The target is a plasmid maintenance toxin/cell growth inhibitor from Glomeromycetes, or possibly one domain of it.

Target sequence: MNKLSSRLKKGSWSLSKAPVLRSSILFPNGFPQKGEIYQINFSPSRGKEIKEIHPGLVVSNNIQNEYGHYVIVAPITSTLKRERLFELIISPSFKNGLEKRSKILLNQIRSIDKRRLAKYLGQVEPEVMFEVRKKIDLVLD

Starting minibinder sequence: SEELERAMWAFGRKIRRNGQPQLVHMNNQVYDAFAAGAPDVDRLLRDLVEYAREVGDDEGMRLLEQVVAALRRAQ

Backbone model:
């Protein structure tokens, strides 16, 4: 192994780029990924009744999530009510970071600037994402 | 295990409220590895502890010590 190869290996683990470090502060894998739940600021406009910060589920694919300025999200709100056709009930779990029984609002998906993503809460199980995909397909049928 | 679950939820809440997504991710990895009986759970736990020390939060470290103790008792 030559000296250049040794220095590149050492340099790569000791030298973090600023954009990578900033992404690690906000996103566990450098960018928001499909199936992840974040606290999201939904209310830039005072004319809307939308609460300022609510959990939201990233539903866009990871090509959009990594390379685009926007992600598509479904809002999540706590509920004691029955699941409606375009909603999906989700219970708190260790991995998803939700604290209350909630519903994912698949008829209210929206594009948001990545900068509106605040605290990372966790991710949903693959089974939940399967049902989410089915509900989105139904909404757009 | 009730002890492990309680400890991991307490640590998980702390690091989520602190906005520490890497710790949240790593804590979930430890949980998944333990639940699956995976042979790498000890390595993942060591990585979590090392990173948590670098972040530096005395209360977080105390909670993580409870996770470590509970995990070892559950194994």
């Amino acid at each position: 192994m030559n000296k250049l190869s040794s220095r590149l290996k050492k340099g790569s683990w000791s030298l973090s780029k600023a954009p990578v470090l900033r992404s690690s502060i906000l996103f566990p894998n450098g960018f928001p990924q499909k199936g992840e739940i974040y606290q999201i600021n939904f209310s830039p406009s005072r004319g809307k009744e939308i609460k300022e910060i609510h959990p939201g589920l990233v539903v866009s694919n990871n090509i959009q999530n990594e390379y685009g300025h926007y992600v598509i999200v479904a809002p999540i709100t706590s509920t004691l009510k029955r699941e409606r056709l375009f909603e999906l009930i989700i219970s708190p779990s260790f991995k998803n970071g939700l604290e209350k029984r909630s519903k994912i609002l698949l008829n209210q998906i929206r594009s948001i600037d990545k900068r509106r993503l605040a605290k990372y809460l966790g991710q949903v199980e693959p089974e939940v994402m399967f049902e989410v995909r089915k509900k989105i397909d139904l909404v757009l049928d | 295990s009730e002890e492990l679950e309680r400890a991991m939820w307490a640590f998980g809440r702390k690091i989520r409220r602190n906005g520490q997504p890497q710790l949240v991710h790593m804590n979930n990895q430890v949980y998944d590895a333990f639940a699956a009986g995976a042979p790498d759970v000890d390595r993942l736990l060591r990585d979590l502890v090392e990173y948590a020390r670098e972040v530096g939060d005395d209360e977080g470290m105390r909670l993580l010590e409870q996770v470590v103790a509970a995990l070892r008792r559950a194994q």

Every structure and binding outcome described here is a computational prediction, not a measurement.

## Design 1

Q: What happens if the starting binder takes M to V at position 8, R to F at position 16 and N to V at position 28?

A: Predicted binding is much weaker, and the binder has no reliable placement. Originally, M8 and N28 rest against target F94, while R16 and N28 hydrogen-bond to the target backbone at F94, L121 and K95. Phenylalanine and valine side chains cannot make such bonds, a plausible cause, although no replacement is isolated here.

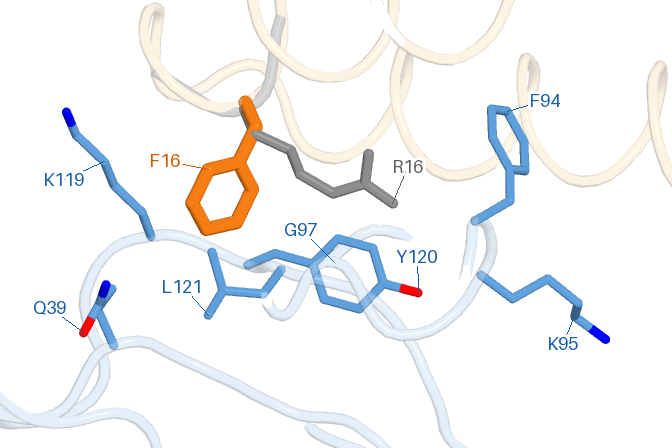
R to F at position 16 near target F94 and L121, overlaid on the earlier pose, with the old side chain gray, the new one orange and target residues blue. The close-ups each come from a single predicted structure, whose polar contacts are dashed; the discussion ignores those that don't recur across predictions.

## Design 2

Q: How does R to G at position 16 fare alone?

A: Computed binding goes down sharply, again without a dependable pose. In helix 1, R16 reaches the backbone of target F94 and L121 and lies against G97 and L121. Glycine removes that reach and may also loosen the helix. The starting design remains the current lead.

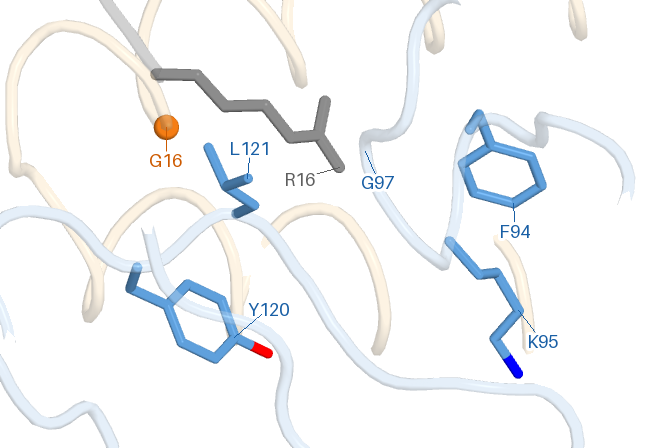
R to G at position 16, with target F94, G97 and L121.

## Design 3

Q: What does G to N at position 12, also in helix 1, do?

A: It is predicted to boost binding greatly. G12 has no consistent contact, whereas N12 hydrogen-bonds to the backbone of target F94. The binder shifts, giving up R16's contact with target G97 and R17's bonds to target E99 and K119. The new bond to the target's loop apparently outweighs those losses, and this design becomes the current lead.

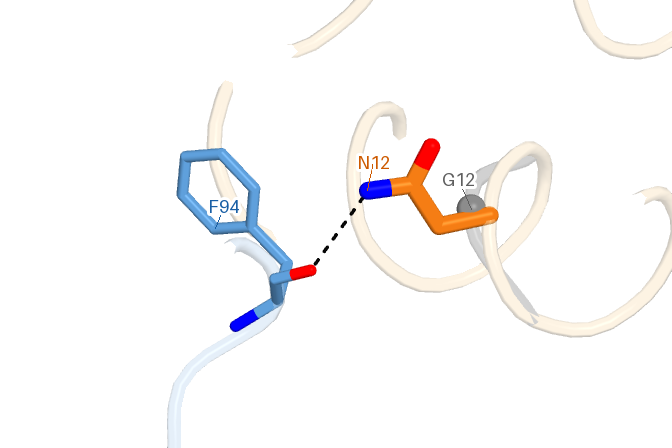
G to N at position 12 beside target F94, with the old binder overlaid on the new pose.

## Design 4

Q: What comes of pairing R to Q at position 16 with P to F at position 21?

A: The pair is predicted to weaken binding considerably. The shorter Q16 keeps the hydrogen bond to target L121 but loses the one to F94. In helix 2, P21 sits against target I25, L26, P28 and Y120, while the bulkier F21 meets L26, K119 and Y120. The binder moves, gaining contacts with target N29 and K95 but breaking its R13 salt bridge to target E99. Either replacement could be responsible.

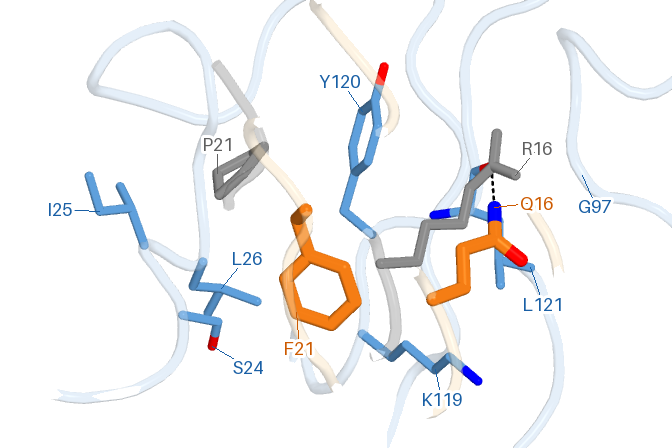
P to F at position 21 and R to Q at position 16, with target L26, K119, Y120 and L121.

## Design 5

Q: How does helix 2 respond to Q to F at position 22 and H to N at position 25?

A: Predicted binding is far weaker, with no trustworthy pose. Both original residues lie against target P28. Enlarging one while shrinking the other may spoil the fit around that proline ring.

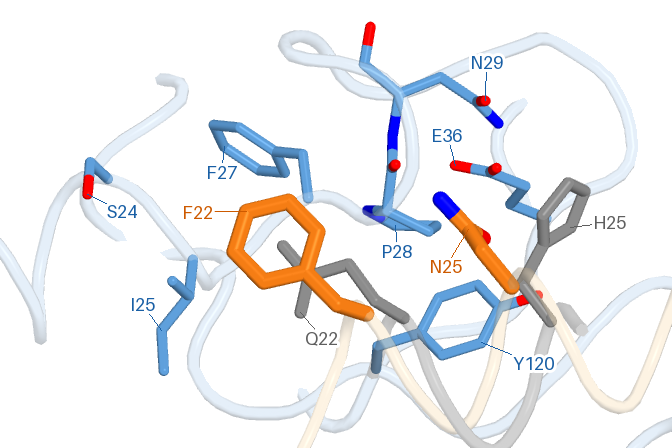
Q to F at position 22 and H to N at position 25 near target P28 and N29, overlaid on the earlier pose.

## Design 6

Q: What about G to Y at position 19, P to A at position 21 and A to G at position 52?

A: Computed binding drops steeply, and the complex is not reliably modelled. In the current lead, loop residue G19 grazes target I25, P21 nestles by target P28 and Y120, and A52 in helix 3 makes no lasting contact. These contacts do not identify the cause.

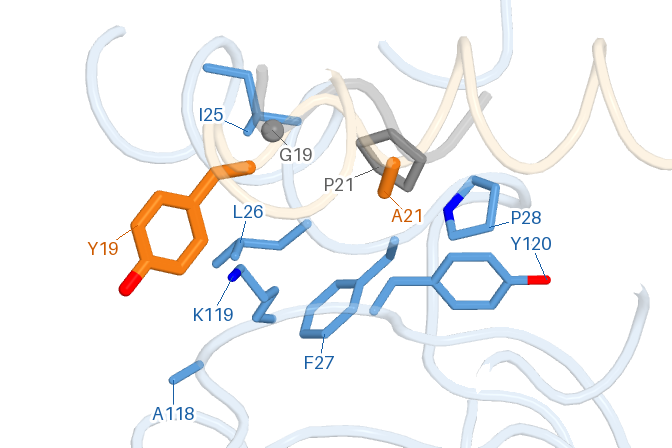
P to A at position 21 and G to Y at position 19, with target I25, P28, K119 and Y120.

## Design 7

Q: What follows from Q to E at position 22, D to Q at position 32 and R to E at position 53?

A: Together they are predicted to impair binding severely, leaving the pose uncertain. Neutral glutamine cannot keep D32's salt bridge with target K95, and position 22 acquires a charge where it had met the nonpolar target P28. Both may be costly, though R53, which has no regular target contact, changes too.

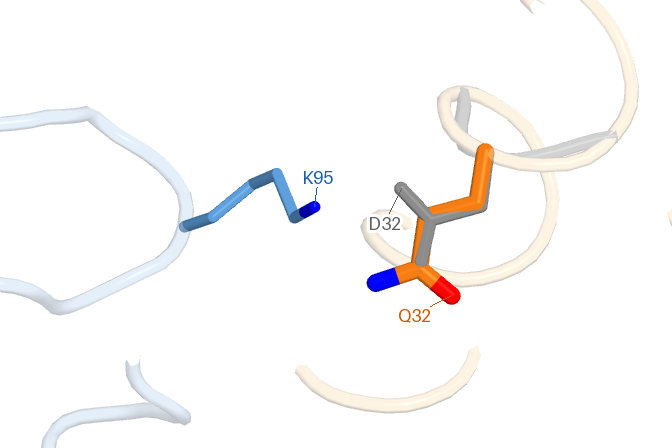
D to Q at position 32 beside target K95, overlaid on the earlier pose.

## Design 8

Q: What does G to Y at position 19 do by itself?

A: Predicted binding is weaker. Where glycine only brushes target I25, tyrosine leans on target K119 and hydrogen-bonds to the backbone of Y120. The binder shifts and picks up other contacts, but E5 leaves target F94, R13 loses target E99 and R16 stops resting on target L121. The trade appears unfavorable, so design 3 stays the current lead.

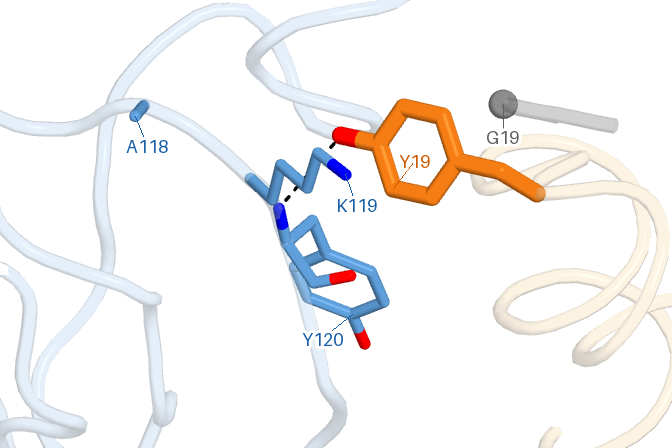
G to Y at position 19, with target A118, K119 and Y120.

## Design 9

Q: And P to A at position 21 with A to G at position 52?

A: Computed binding goes up, making this the current lead. The pose shifts, and A21 keeps proline's contacts with target P28 and Y120 while releasing I25 and L26. Position 52 still has no steady partner. A smaller residue at 21 may let helix 2 settle better, but the two effects cannot be separated.

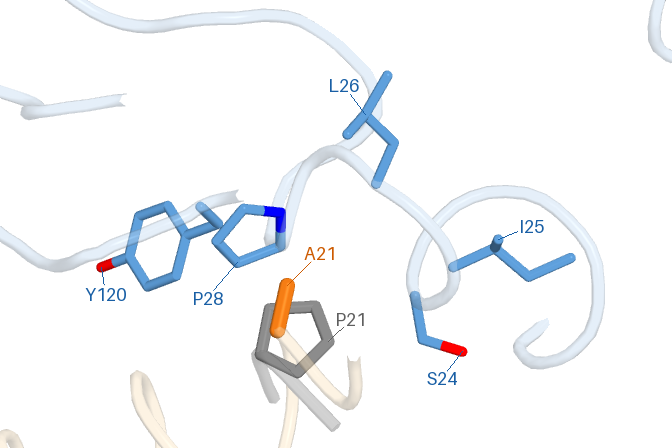
P to A at position 21, with target I25, L26, P28 and Y120.

## Design 10

Q: How does the current lead take G to Y at position 19 plus G to L at position 56?

A: The combination is predicted to diminish binding greatly. Y19 trades glycine's faint touch on target I25 for contact with K119, and position 56 engages the target neither before nor after. The contacts do not explain the drop. Both glycines lie in loops, which may need backbone angles that larger residues adopt less easily.

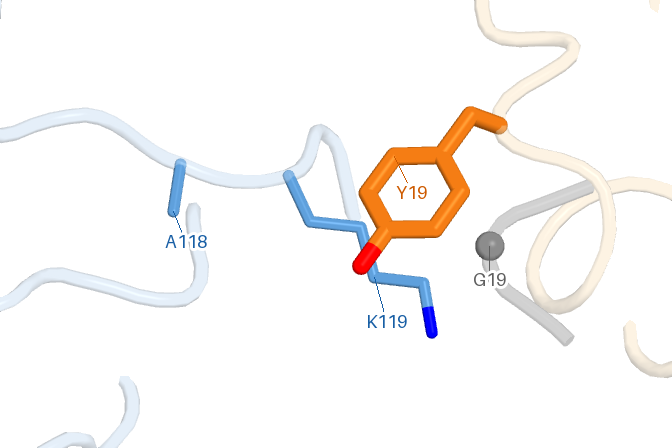
G to Y at position 19, with target A118 and K119.

## Design 11

Q: What is the effect of V to D at position 24?

A: Predicted binding is much weaker, and no convincing pose emerges. V24 in helix 2 presses against target Y120. Aspartate would put a water-seeking charge against that aromatic ring, so this spot probably needs a nonpolar side chain.

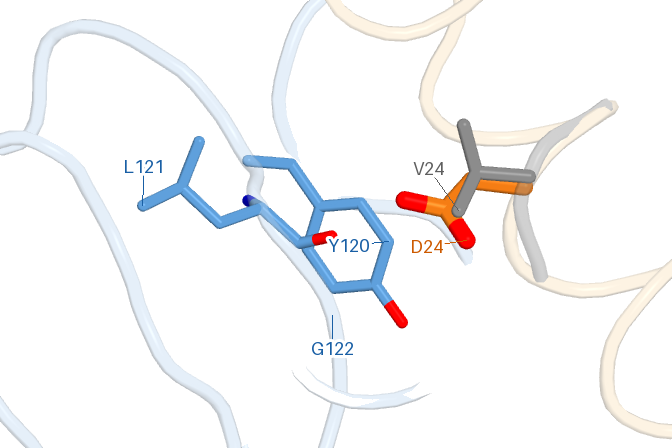
V to D at position 24 near target Y120 and L121, overlaid on the earlier pose.

## Design 12

Q: What about N to D at position 18?

A: This replacement is predicted to weaken binding. Neither residue holds a target contact, so the interface offers no direct explanation. A negative charge at the C-terminal end of helix 1 could oppose the helix dipole.

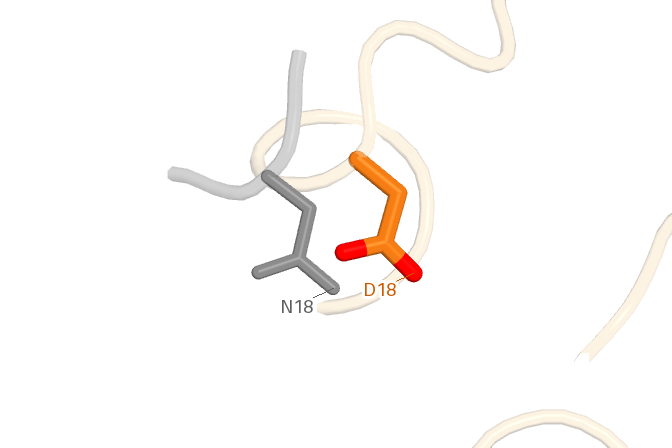
N to D at position 18, with no target residue close enough to draw.

## Design 13

Q: What results from I to V at position 15, G to Y at position 19 and E to Q at position 65?

A: Predicted binding is stronger, and all three replacements join the current lead. Y19 rests on target K119 in place of glycine's slight contact with I25, and the backbone of binder R16 gains a hydrogen bond to K119. Positions 15 and 65 have no steady target contacts in either form. Yet they are all that distinguishes this design from design 6, so one or both seem to help indirectly, perhaps by accommodating the tyrosine.

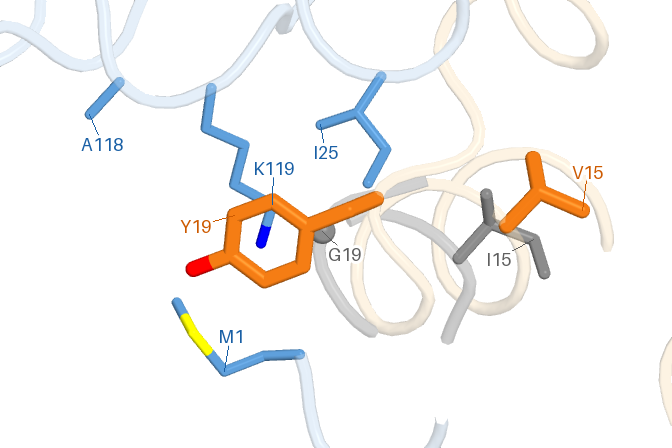
G to Y at position 19 and I to V at position 15, with target I25, A118 and K119.

## Design 14

Q: How do R to T at position 17 and N to Q at position 28 fare?

A: Computed binding falls a long way, with no reliable pose. R17 only skims target K119, but N28 lies against target K95 and hydrogen-bonds to its backbone. Glutamine's extra carbon may misplace the amide, or threonine may unsettle helix 1.

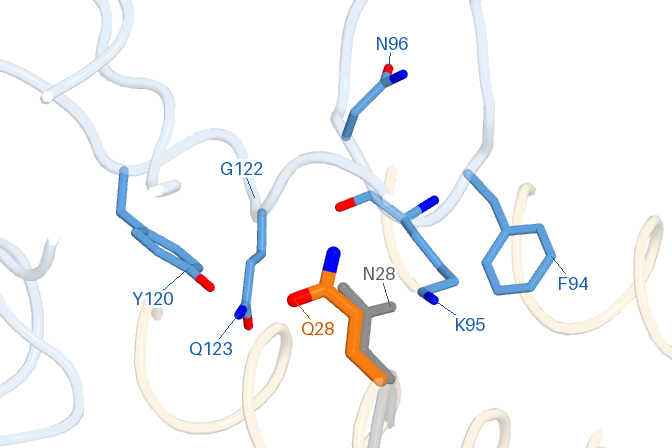
N to Q at position 28 near target F94, K95 and N96, overlaid on the earlier pose.

## Design 15

Q: What happens with E to W at position 5, R to Y at position 13 and H to N at position 25?

A: The set is predicted to impair binding heavily. W5 extends glutamate's contact with target F94 to S93, and N25 still meets target P28. However, Y13 hardly reaches target E99, where arginine forms a salt bridge. As the binder shifts, A21 and Q22 leave target P28 and R16 loses its bond to target K119. The added aromatic contact apparently cannot compensate.

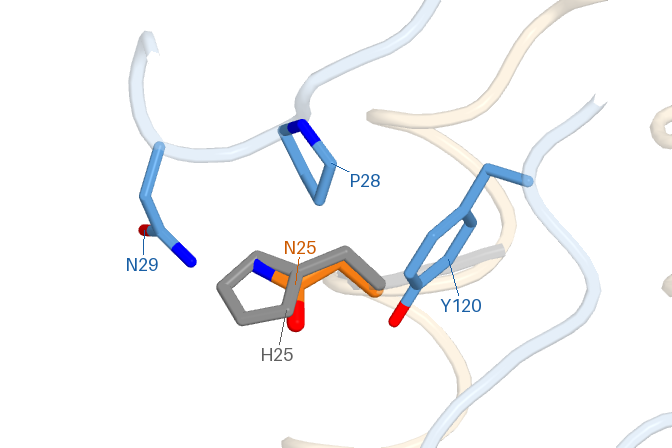
H to N at position 25, with target P28, N29 and Y120.

## Design 16

Q: What does D to S at position 32 do?

A: It is predicted to diminish binding. Serine still hydrogen-bonds to target K95, but aspartate's salt bridge is gone. With only this position changed, the result suggests that the lysine prefers a negatively charged partner.

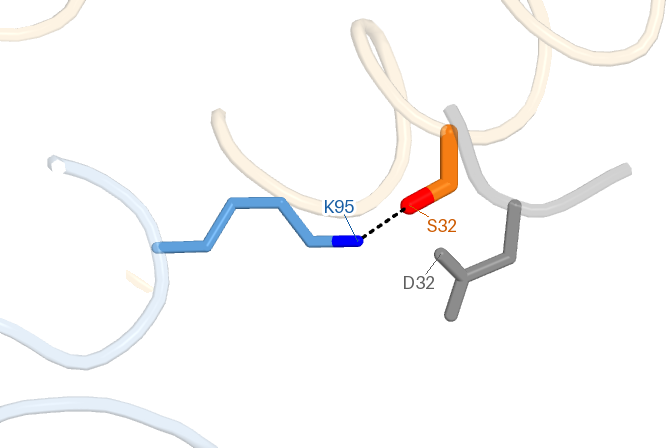
D to S at position 32, with target K95.

## Design 17

Q: What if the current lead takes Y to G at position 19 and A to P at position 21, restoring both starting residues?

A: Computed binding goes down. G19 leaves target K119 and just brushes I25, while P21 keeps target Y120 but exchanges P28 for I25 and L26. The pose shifts, and R16's backbone bond to target K119 disappears. Y19 and A21 thus seem useful as a pair in this setting, and both stay.

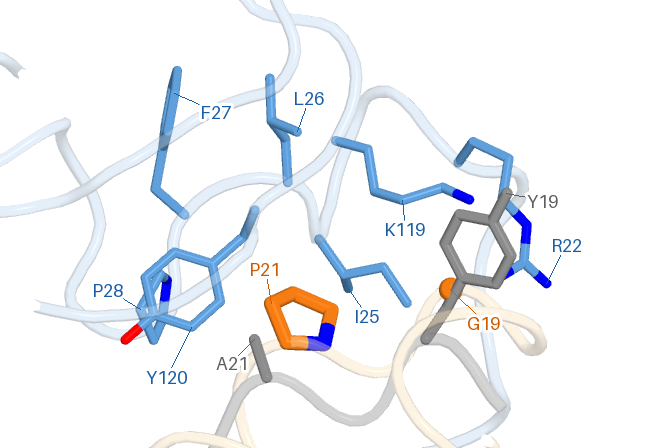
A to P at position 21 and Y to G at position 19, with target I25, L26, P28, K119 and Y120.

## The final design

Design 13 is the best overall, with a confidently modelled interface and much stronger predicted binding than the start. It carries N12, V15, Y19, A21, G52 and Q65.

Final sequence: SEELERAMWAFNRKVRRNYQAQLVHMNNQVYDAFAAGAPDVDRLLRDLVEYGREVGDDEGMRLLQQVVAALRRAQ

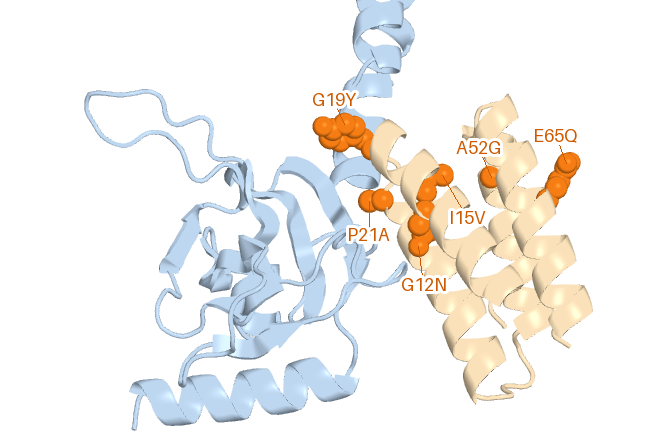
The final complex, with the target pale blue, the binder pale orange and side chains that differ from the start as orange spheres.

## What this target wants

The predictions favor a binder that surrounds target F94 and hydrogen-bonds to the nearby backbone. Binder E5, M8, W9 and Y31 supply the packing. The hydrogen bonds come from an asparagine at 12, the clearest single gain, an asparagine at 28, and a long arginine at 16 that links target F94 and L121. They also favor complementary charges: R13 for target E99 and D32 for target K95.

At target P28 and Y120, the preferred arrangement is a small residue at 21, a nonpolar one at 24, and Q22 and H25 against the proline. Tyrosine at 19 can rest on target K119, but appears only in an improved design alongside V15 and Q65.

The predictions argue against glycine at 16, aspartate at 18 or 24, and serine in place of aspartate at 32. Extra aromatic bulk also deserves caution, since new contacts can come with a shifted pose that gives up established ones.